# A nanobody against a phospholipid transport protein

The target is a transporter-binding protein of a phospholipid transport system from Alteromonadaceae, possibly a single domain of it, and the binder is a nanobody (VHH). All structures and binding effects described here are computed, not measured. Residues are numbered sequentially along each chain, without an antibody numbering scheme.

Target sequence: MSERTLITLSGALDRQSLTKDWWSQLSSSDKQSYRQAGACTFDFAKVERVDSAGLAWTINAIRDGRAQGIKITLCNLPEKMLKLAKISEIDALLPVQNATPSQ

Starting design: EVQLVESGGGLVQPGRSLTLSCAASGFTESNSLMGWYRQAPGKQRELVALILGVKLNYADSVKGRFTISRDNAKNSIYLQMNSLRPEDTALYYCAKDRDDDYGTIDVNRTYWGQGTQVTVSS

Predicted complex (target, then binder):
């Protein structure tokens, strides 16, 4: 199994799509796998829409992961999601990777 | 369709004030992410101020001098620009990022106005 601890997010991260927190929805085997890895990456490249619930969901995932010894990083975060974080004064809480897409 | 029309630009002397207006039409929502951007000749467009409901954010270069505000009844946002400097000279754009249908922001779509020119010169 290609277990890269990469979690691909897609479509809408909004209150209609996100009814449970990330950790709460995982199976017991998935939880154990992530605990053993100790880290994972959320990839936002295919996310098309976001609202404040999507931002909150992401922050809750980071908090819940930390409580389990799982270091979460974010890649390809949409610029507009960063704008939402800025206006909510929580952008400093987002563990983003500094890699930016070239051309 | 969403349309944004800026007004209020002009030629002013340094230290003076201007108020920019942006009237939005096409769709109405009470809580969209809107903002002001500016582009000086030969430079990239840069964020000046954001507003979402009662929450505000400003570029460091304009903090304390510029104030963004919103009138939901008129579907409009404003930028009060005080203590203007020559480096504030730019074409000022209104922008809207929020998807009107469900309060969701389409990460690939921004609506832009045509811009209003602000020139600060002696």
């Amino acid at each position: 199994m290609s277990e890269r601890t990469l979690i691909t997010l897609s479509g809408a991260l909004d209150r209609q799509s996100l009814t449970k927190d990330w950790w709460s929805q995982l199976s017991s085997s998935d939880k154990q796998s992530y605990r053993q890895a100790g880290a994972c990456t959320f990839d936002f490249a295919k996310v098309e829409r976001v609202d404040s619930a999507g931002l909150a969901w992401t922050i809750n995932a980071i908090r819940d992961g930390r409580a389990q010894g799982i270091k979460i990083t974010l890649c390809n975060l949409p610029e507009k999601m960063l704008k939402l974080a800025k206006i909510s004064e929580i952008d400093a809480l987002l563990p983003v990777q500094n890699a930016t897409p070239s051309q | 369709e969403v349309q944004l029309v800026e007004s209020g630009g002009g030629l002013v002397q340094p230290g003076r004030s201007l108020t920019l207006s942006c009237a939005a039409s096409g769709f109405t929502e009470s809580n969209s992410l809107m903002g002001w951007y500016r582009q000086a000749p030969g430079k990239q467009r840069e964020l000046v101020a954001l507003i979402l409901g009662v929450k505000l954010n400003y570029a460091d270069s304009v903090k304390g001098r510029f104030t963004i505000s919103r009138d939901n009844a008129k579907n409009s946002i404003y930028l009060q620009m005080n203590s203007l400097r020559p480096e504030d000279t730019a074409l000022y754009y209104c922008a809207k990022d929020r998807d009107d249908d469900y309060g969701t922001i389409d990460v690939n779509r921004t609506y832009w106005g045509q811009g209003t020119q602000v020139t600060v010169s002696s």

In the starting model, the binder's CDR3 lies along a target loop. I105 and V107 form backbone-to-backbone hydrogen bonds with target V50 and E48, respectively, and T104 rests against target R49 and V50.

A neighboring helical surface completes the site. Binder D97 forms a salt bridge with target K83, which also meets framework Y37 and CDR2 residue L50, while binder T110 hydrogen-bonds to target K80. Farther along, L52, K55 and N57 of CDR2 gather around target I87. This design is the first lead, and each variant is compared with the current lead from which it is made.

## 1. R109V

Replacing R109 in CDR3 with valine is computed to be unfavorable. The arginine only grazes target K80, yet the variant cannot be placed on the target with confidence. So light a contact does not explain the result.

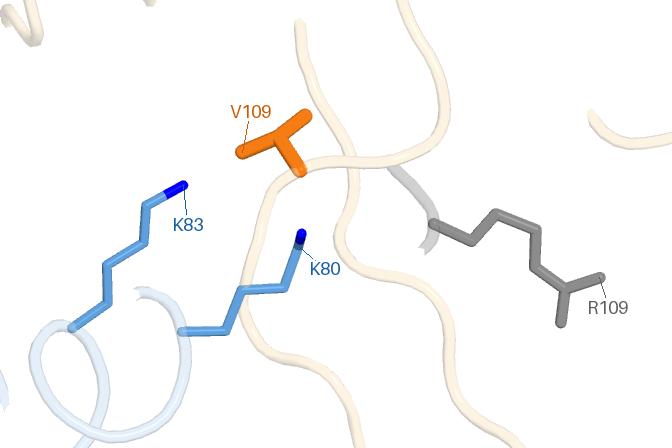
R109V laid onto the earlier pose near target K80 and K83, with the old side chain gray, the new one orange and target residues blue. Here and below, any dashes link polar atoms that lie close in one sampled model; the text follows the consensus of the predictions, so the two can differ.

## 2. L50N/L56I

The CDR2 pair L50N/L56I comes out far behind in the prediction. In the current lead, L50 lies against target K83 and L56 brushes target I87; the variant has no reliable pose. Asparagine may be a poor partner for the hydrocarbon stem of the lysine, but the effects of the two replacements cannot be separated.

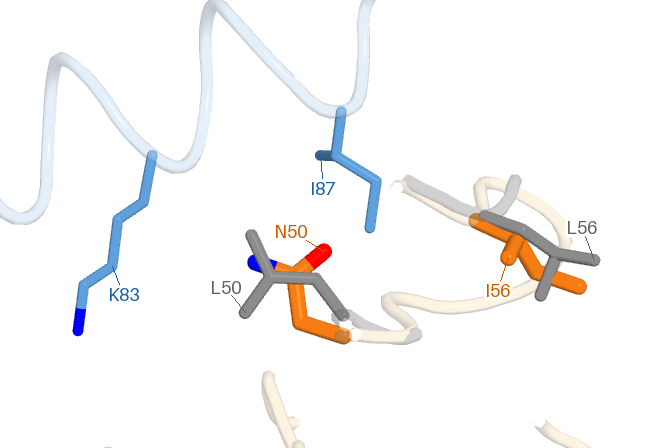
L50N/L56I laid onto the earlier pose, with target K83 and I87.

## 3. V107L

With V107L in CDR3, the modelled interaction gets weaker. Valine nestles among target E48, R49, V50 and P78 while its backbone pairs with the target loop. No dependable pose emerges for leucine. Its greater length may crowd the site, and it lacks the beta branching that favors an extended backbone.

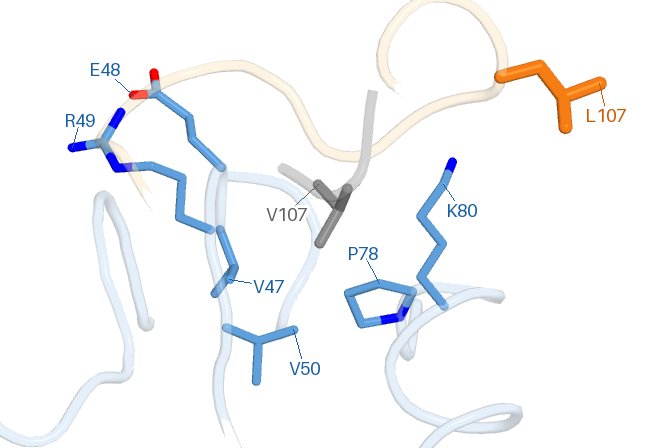
V107L on the earlier pose, among target residues including E48, R49, V50 and P78.

## 4. K55N

K55N in CDR2 is predicted to destabilize the complex greatly. The lysine leans on target I87, presumably through its methylene groups. Asparagine is shorter and offers little nonpolar surface, a plausible cause of the loss, although the variant's own placement is uncertain.

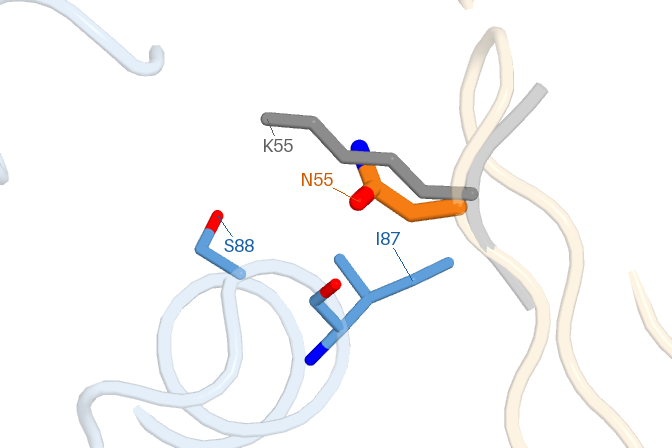
K55N on the earlier pose, beside target I87 and S88.

## 5. K55V/N57W

The design carrying K55V/N57W is far inferior by the score. Both original CDR2 side chains touch target I87, and the variant finds no convincing pose. Hydrophobic replacements around a hydrophobic target residue are evidently not enough. The short reach of valine, the bulk of tryptophan or both may be responsible.

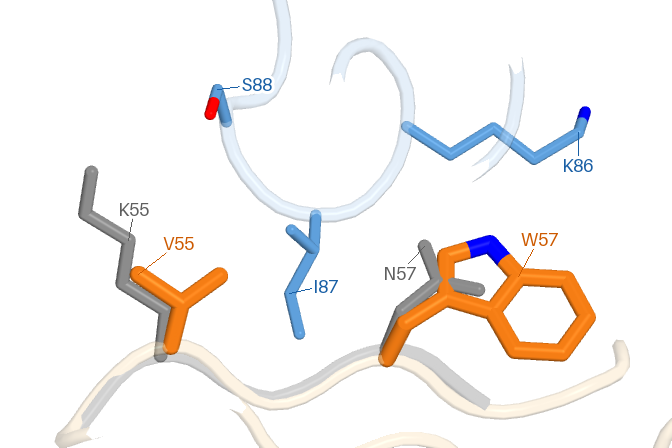
K55V/N57W on the earlier pose, with target K86, I87 and S88.

## 6. D97E/D106Y

In CDR3, D97E/D106Y comes out behind in the prediction. D97 rests on target K80 and pairs with the charge of target K83, while D106 lightly touches target E48, R49 and K80. The new contacts are uncertain. Glutamate may misplace the bridging carboxylate, and tyrosine removes a negative charge near basic residues, but neither is tested alone.

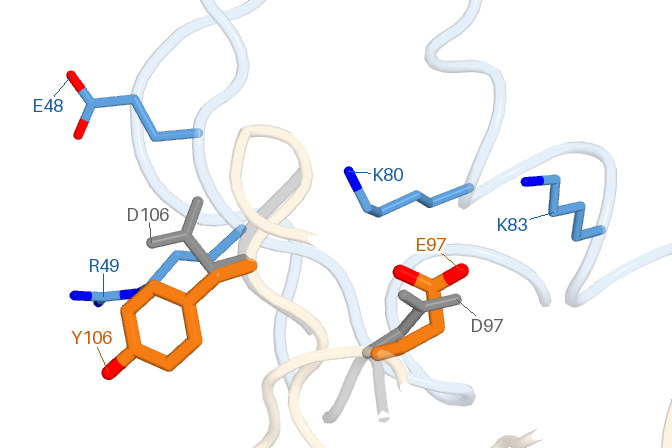
D97E/D106Y with target E48, R49, K80 and K83.

## 7. K55A

Trimming the CDR2 lysine by K55A is computed to be strongly unfavorable. The side chain that reaches target I87 shrinks to a methyl group, and no trustworthy pose results. Together with K55N, this suggests that the length of lysine, its charge or both matter here.

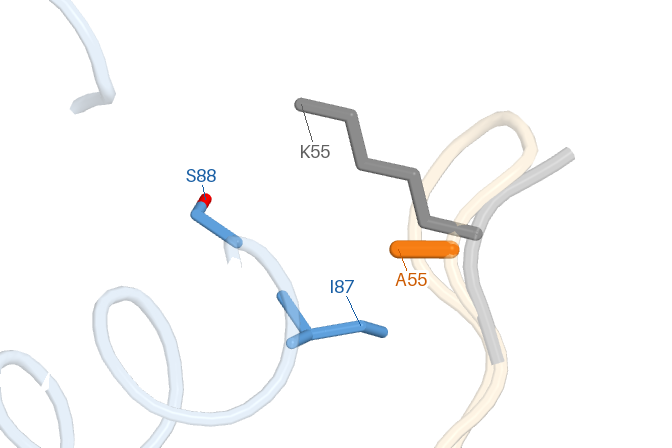
K55A on the earlier pose, next to target I87 and S88.

## 8. R109Y

The modelled interaction gets much weaker with R109Y. A rigid aromatic ring takes the place of a flexible CDR3 side chain that scarcely meets target K80. The ring may be hard to accommodate, but without a settled pose the contacts offer no explanation.

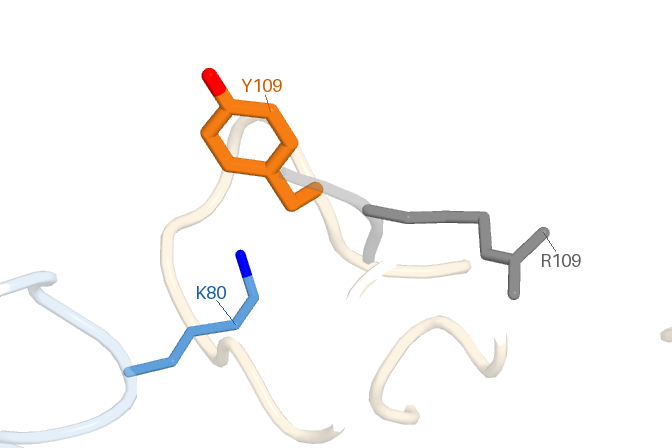
R109Y on the earlier pose, near target K80.

## 9. G103S

G103S in CDR3 is inferior by the score. The glycine makes only glancing contact with target D51, and the serine variant is not reliably positioned. Glycine permits backbone angles that other residues resist, so the cost may lie in the shape of the loop.

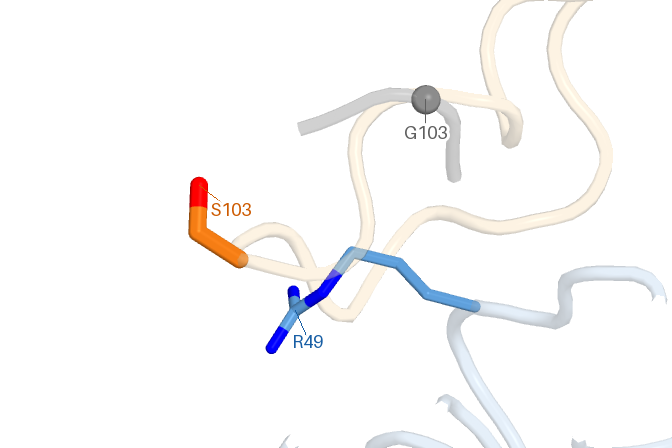
G103S on the earlier pose, with target R49.

## 10. N108S

The CDR3 replacement N108S is predicted to destabilize the complex. Asparagine sits at the fringe of target E48 and K80, and the arrangement with serine is unresolved. These marginal contacts leave the cause open.

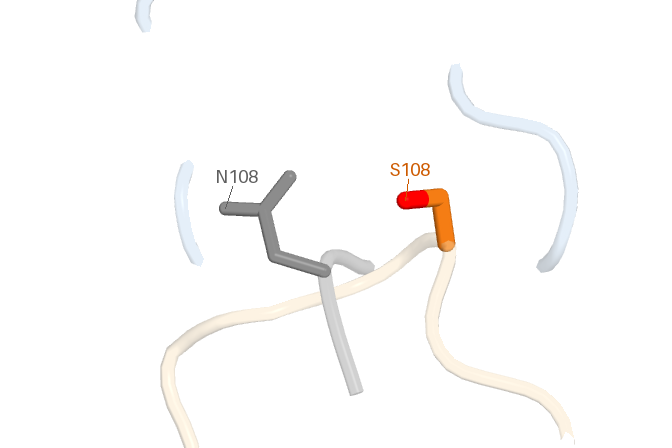
N108S, with no target residue close enough to be drawn.

## 11. G103T

G103T comes out behind in the prediction. As with serine, a glycine that just reaches target D51 gains a side chain, and the pose becomes uncertain. The agreement supports the inference that this part of CDR3 depends on the flexibility or small size of glycine.

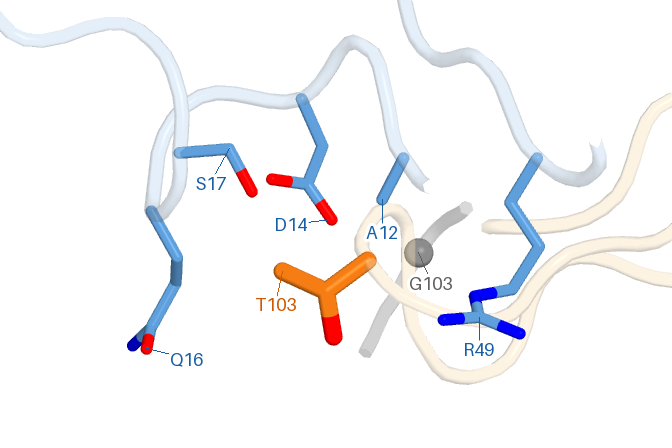
G103T on the earlier pose, near target residues including D14, Q16 and R49.

## 12. L56T

With L56T in CDR2, the modelled interaction gets much stronger. Threonine, like leucine, hardly touches target I87. The difference appears next door, where binder N57 now lies against target K86 and hydrogen-bonds to its backbone. A smaller, beta-branched residue may set this stretch of CDR2 in a shape that lets its neighbor engage. L56T is carried forward in the current lead.

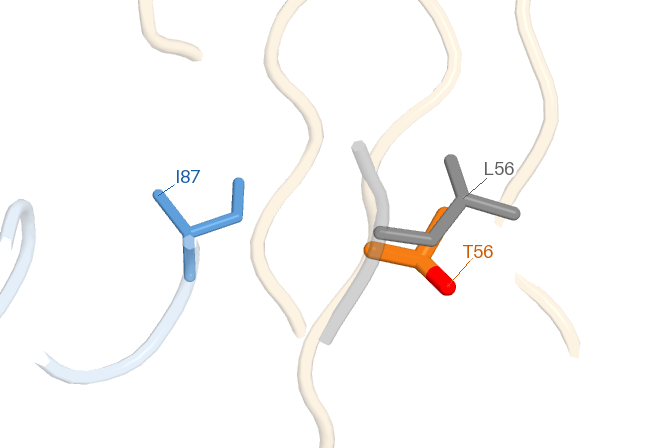
L56T beside target I87.

## 13. T56Y

Changing the same position again, T56Y, is computed to be highly unfavorable. Contact with target I87 stays minimal, and new packing between binder L33 and target K83 does not compensate. Position 56 seems to act through local conformation, for which compact threonine serves better than a large ring.

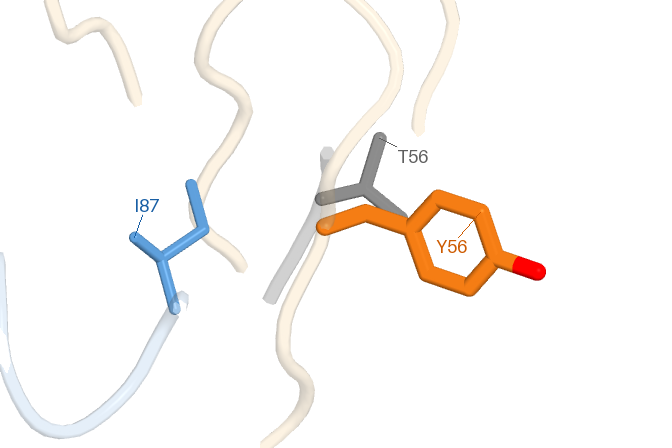
T56Y beside target I87.

## 14. Y102W

Y102W in CDR3 is far inferior by the score. Tyrosine only skims target R15, and the tryptophan variant has no well-defined placement. The wider ring or the missing hydroxyl could matter, but the contacts do not account for so large an effect.

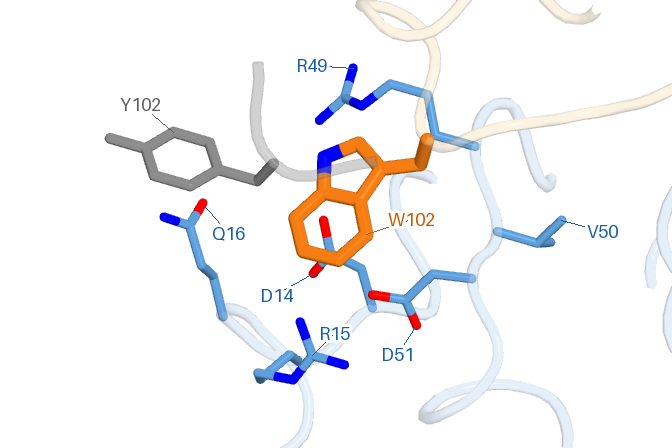
Y102W on the earlier pose, with target D14 to Q16 and R49 to D51.

## 15. I105R

I105R is predicted to destabilize the complex. This CDR3 isoleucine pairs its backbone with target V50 and fits against target K80 and L84. Arginine instead contacts and hydrogen-bonds to target Q16, and the binder shifts.

Binder L33 and R98 pick up contacts with target K83 and K80, respectively. However, target K80 loses its salt bridge to D97 and its hydrogen bond to the D106 backbone, and binder T104 leaves target R49. A long, charged side chain appears unable to fill the nonpolar seat that keeps CDR3 in register.

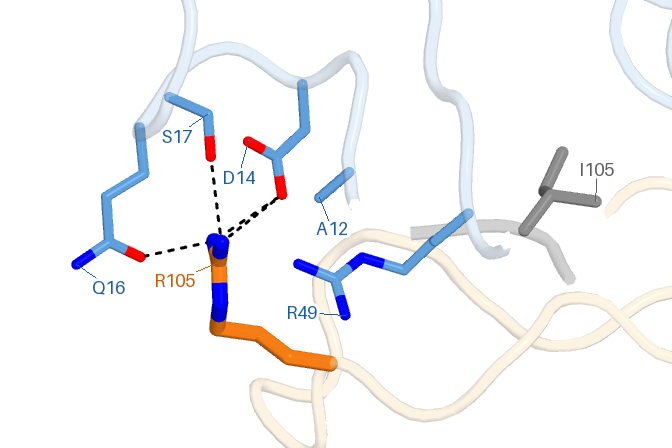
I105R with the old binder laid onto the new pose, near target residues including D14, Q16 and R49.

## 16. R98A

R98A in CDR3 comes out ahead in the prediction. Arginine has no persistent contact with the target, and alanine merely brushes target K80, so direct packing explains little. Removing a bulky positive group near the target's lysines may ease repulsion or crowding. The current lead now carries L56T/R98A.

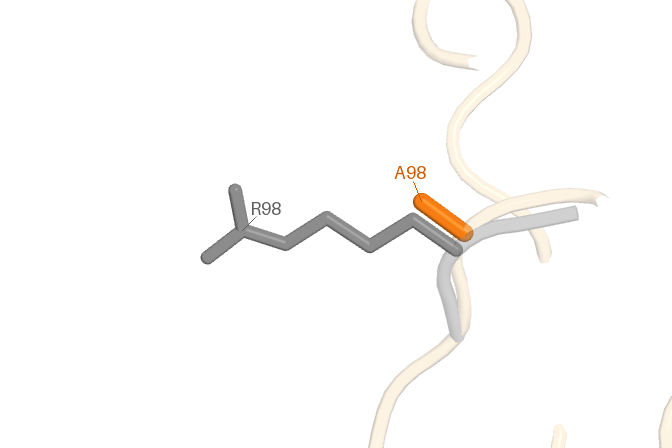
R98A, with no target residue near enough to be shown.

## 17. G103R

The modelled interaction gets far weaker with G103R. Glycine's faint contact with target D51 disappears, and arginine finds no lasting partner. The binder moves, D97 loses its packing and salt bridge with target K80, and T104 parts from target D14. As with serine and threonine, a side chain here probably disturbs the loop, and the largest one tried costs the most.

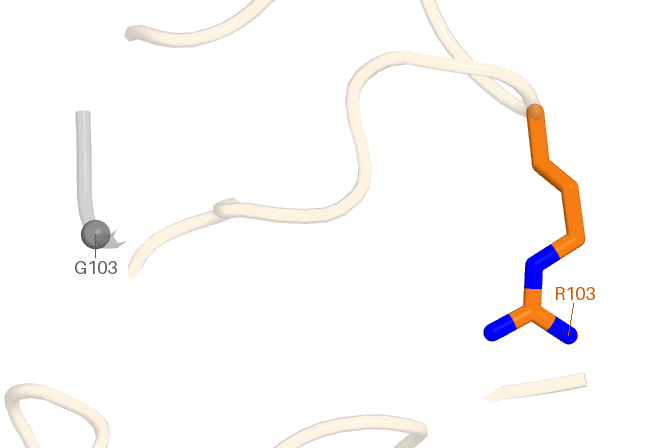
G103R with the old binder laid onto the new pose and no target residue close enough to be drawn.

## 18. V54G/R109V

The combination V54G/R109V is computed to be favorable. Position 54 in CDR2 has no regular target contact before or after, and position 109 keeps a backbone hydrogen bond to target K80, so the contacts do not reveal the cause.

R109V alone is unfavorable in design 1, but that design also lacks L56T and R98A. Glycine may relax CDR2, or valine may be better suited to the altered background, and neither can take the credit alone. Both replacements join the current lead.

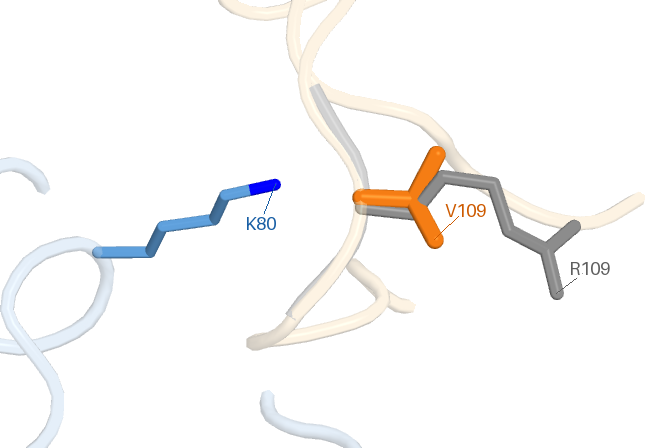
R109V near target K80.

## 19. K55Q/D106T

K55Q/D106T comes out far behind in the prediction. In CDR2, glutamine preserves the packing against target I87. In CDR3, threonine keeps the backbone hydrogen bond to target K80 but gives up the salt bridge to target R49, which also loses its packing with binder D100 and its hydrogen bond to the T104 backbone.

Disruption around this arginine is a likely contributor. However, every other design that replaces binder K55 also fares much worse, so the loss cannot be assigned to D106T alone.

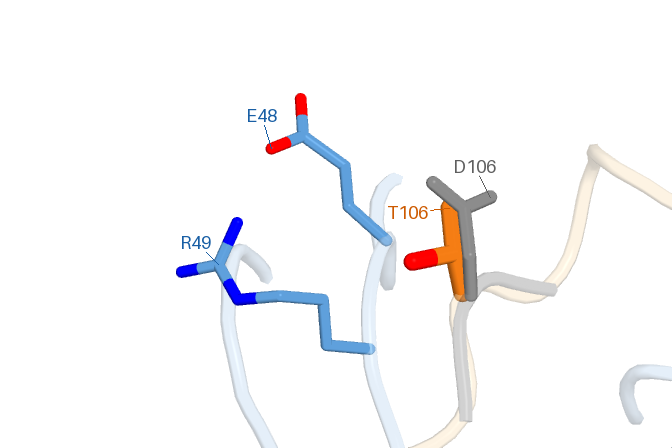
D106T with target E48 and R49.

## The final design

The best of the series is design 18, which carries V54G/L56T/R98A/R109V. It is far superior to the starting design by the score, and its interface is predicted with confidence.

Final sequence: EVQLVESGGGLVQPGRSLTLSCAASGFTESNSLMGWYRQAPGKQRELVALILGGKTNYADSVKGRFTISRDNAKNSIYLQMNSLRPEDTALYYCAKDADDDYGTIDVNVTYWGQGTQVTVSS

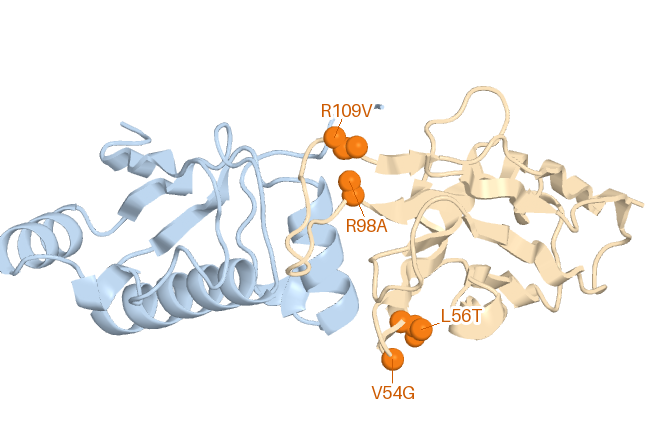
The whole final complex, with the target pale blue, the binder pale orange and the side chains that differ from the start as orange spheres.

## What this target wants from a binder

The predictions favor a CDR3 that pairs its backbone with target E48 and V50 and supports that pairing with closely fitted nonpolar side chains: isoleucine at 105 and valine at 107, with T104 packing alongside. Acidic residues complement the surrounding positive charges. In the final model, binder D97 bridges to target K80 and K83, and binder D100 and D106 to target R49.

On the helical surface, the favored arrangement sets binder L33, L50 and the hydrogen-bonding Y37 against target K83, with binder T110 bonded to target K80. Binder L52, K55 and N57 surround target I87, and N57 also reaches the backbone of target K86.

Where direct contact is slight, the predictions often prefer small residues: threonine at 56, alanine at 98, glycine at 103 and, as a pair, glycine at 54 with valine at 109. They disfavor shortening binder K55, adding a side chain at 103, placing arginine at 105, enlarging Y102 or V107, and putting tyrosine at 56 or 109. Binder L50, N57, D97 and D106 also appear best kept, although the evidence for each comes from paired replacements.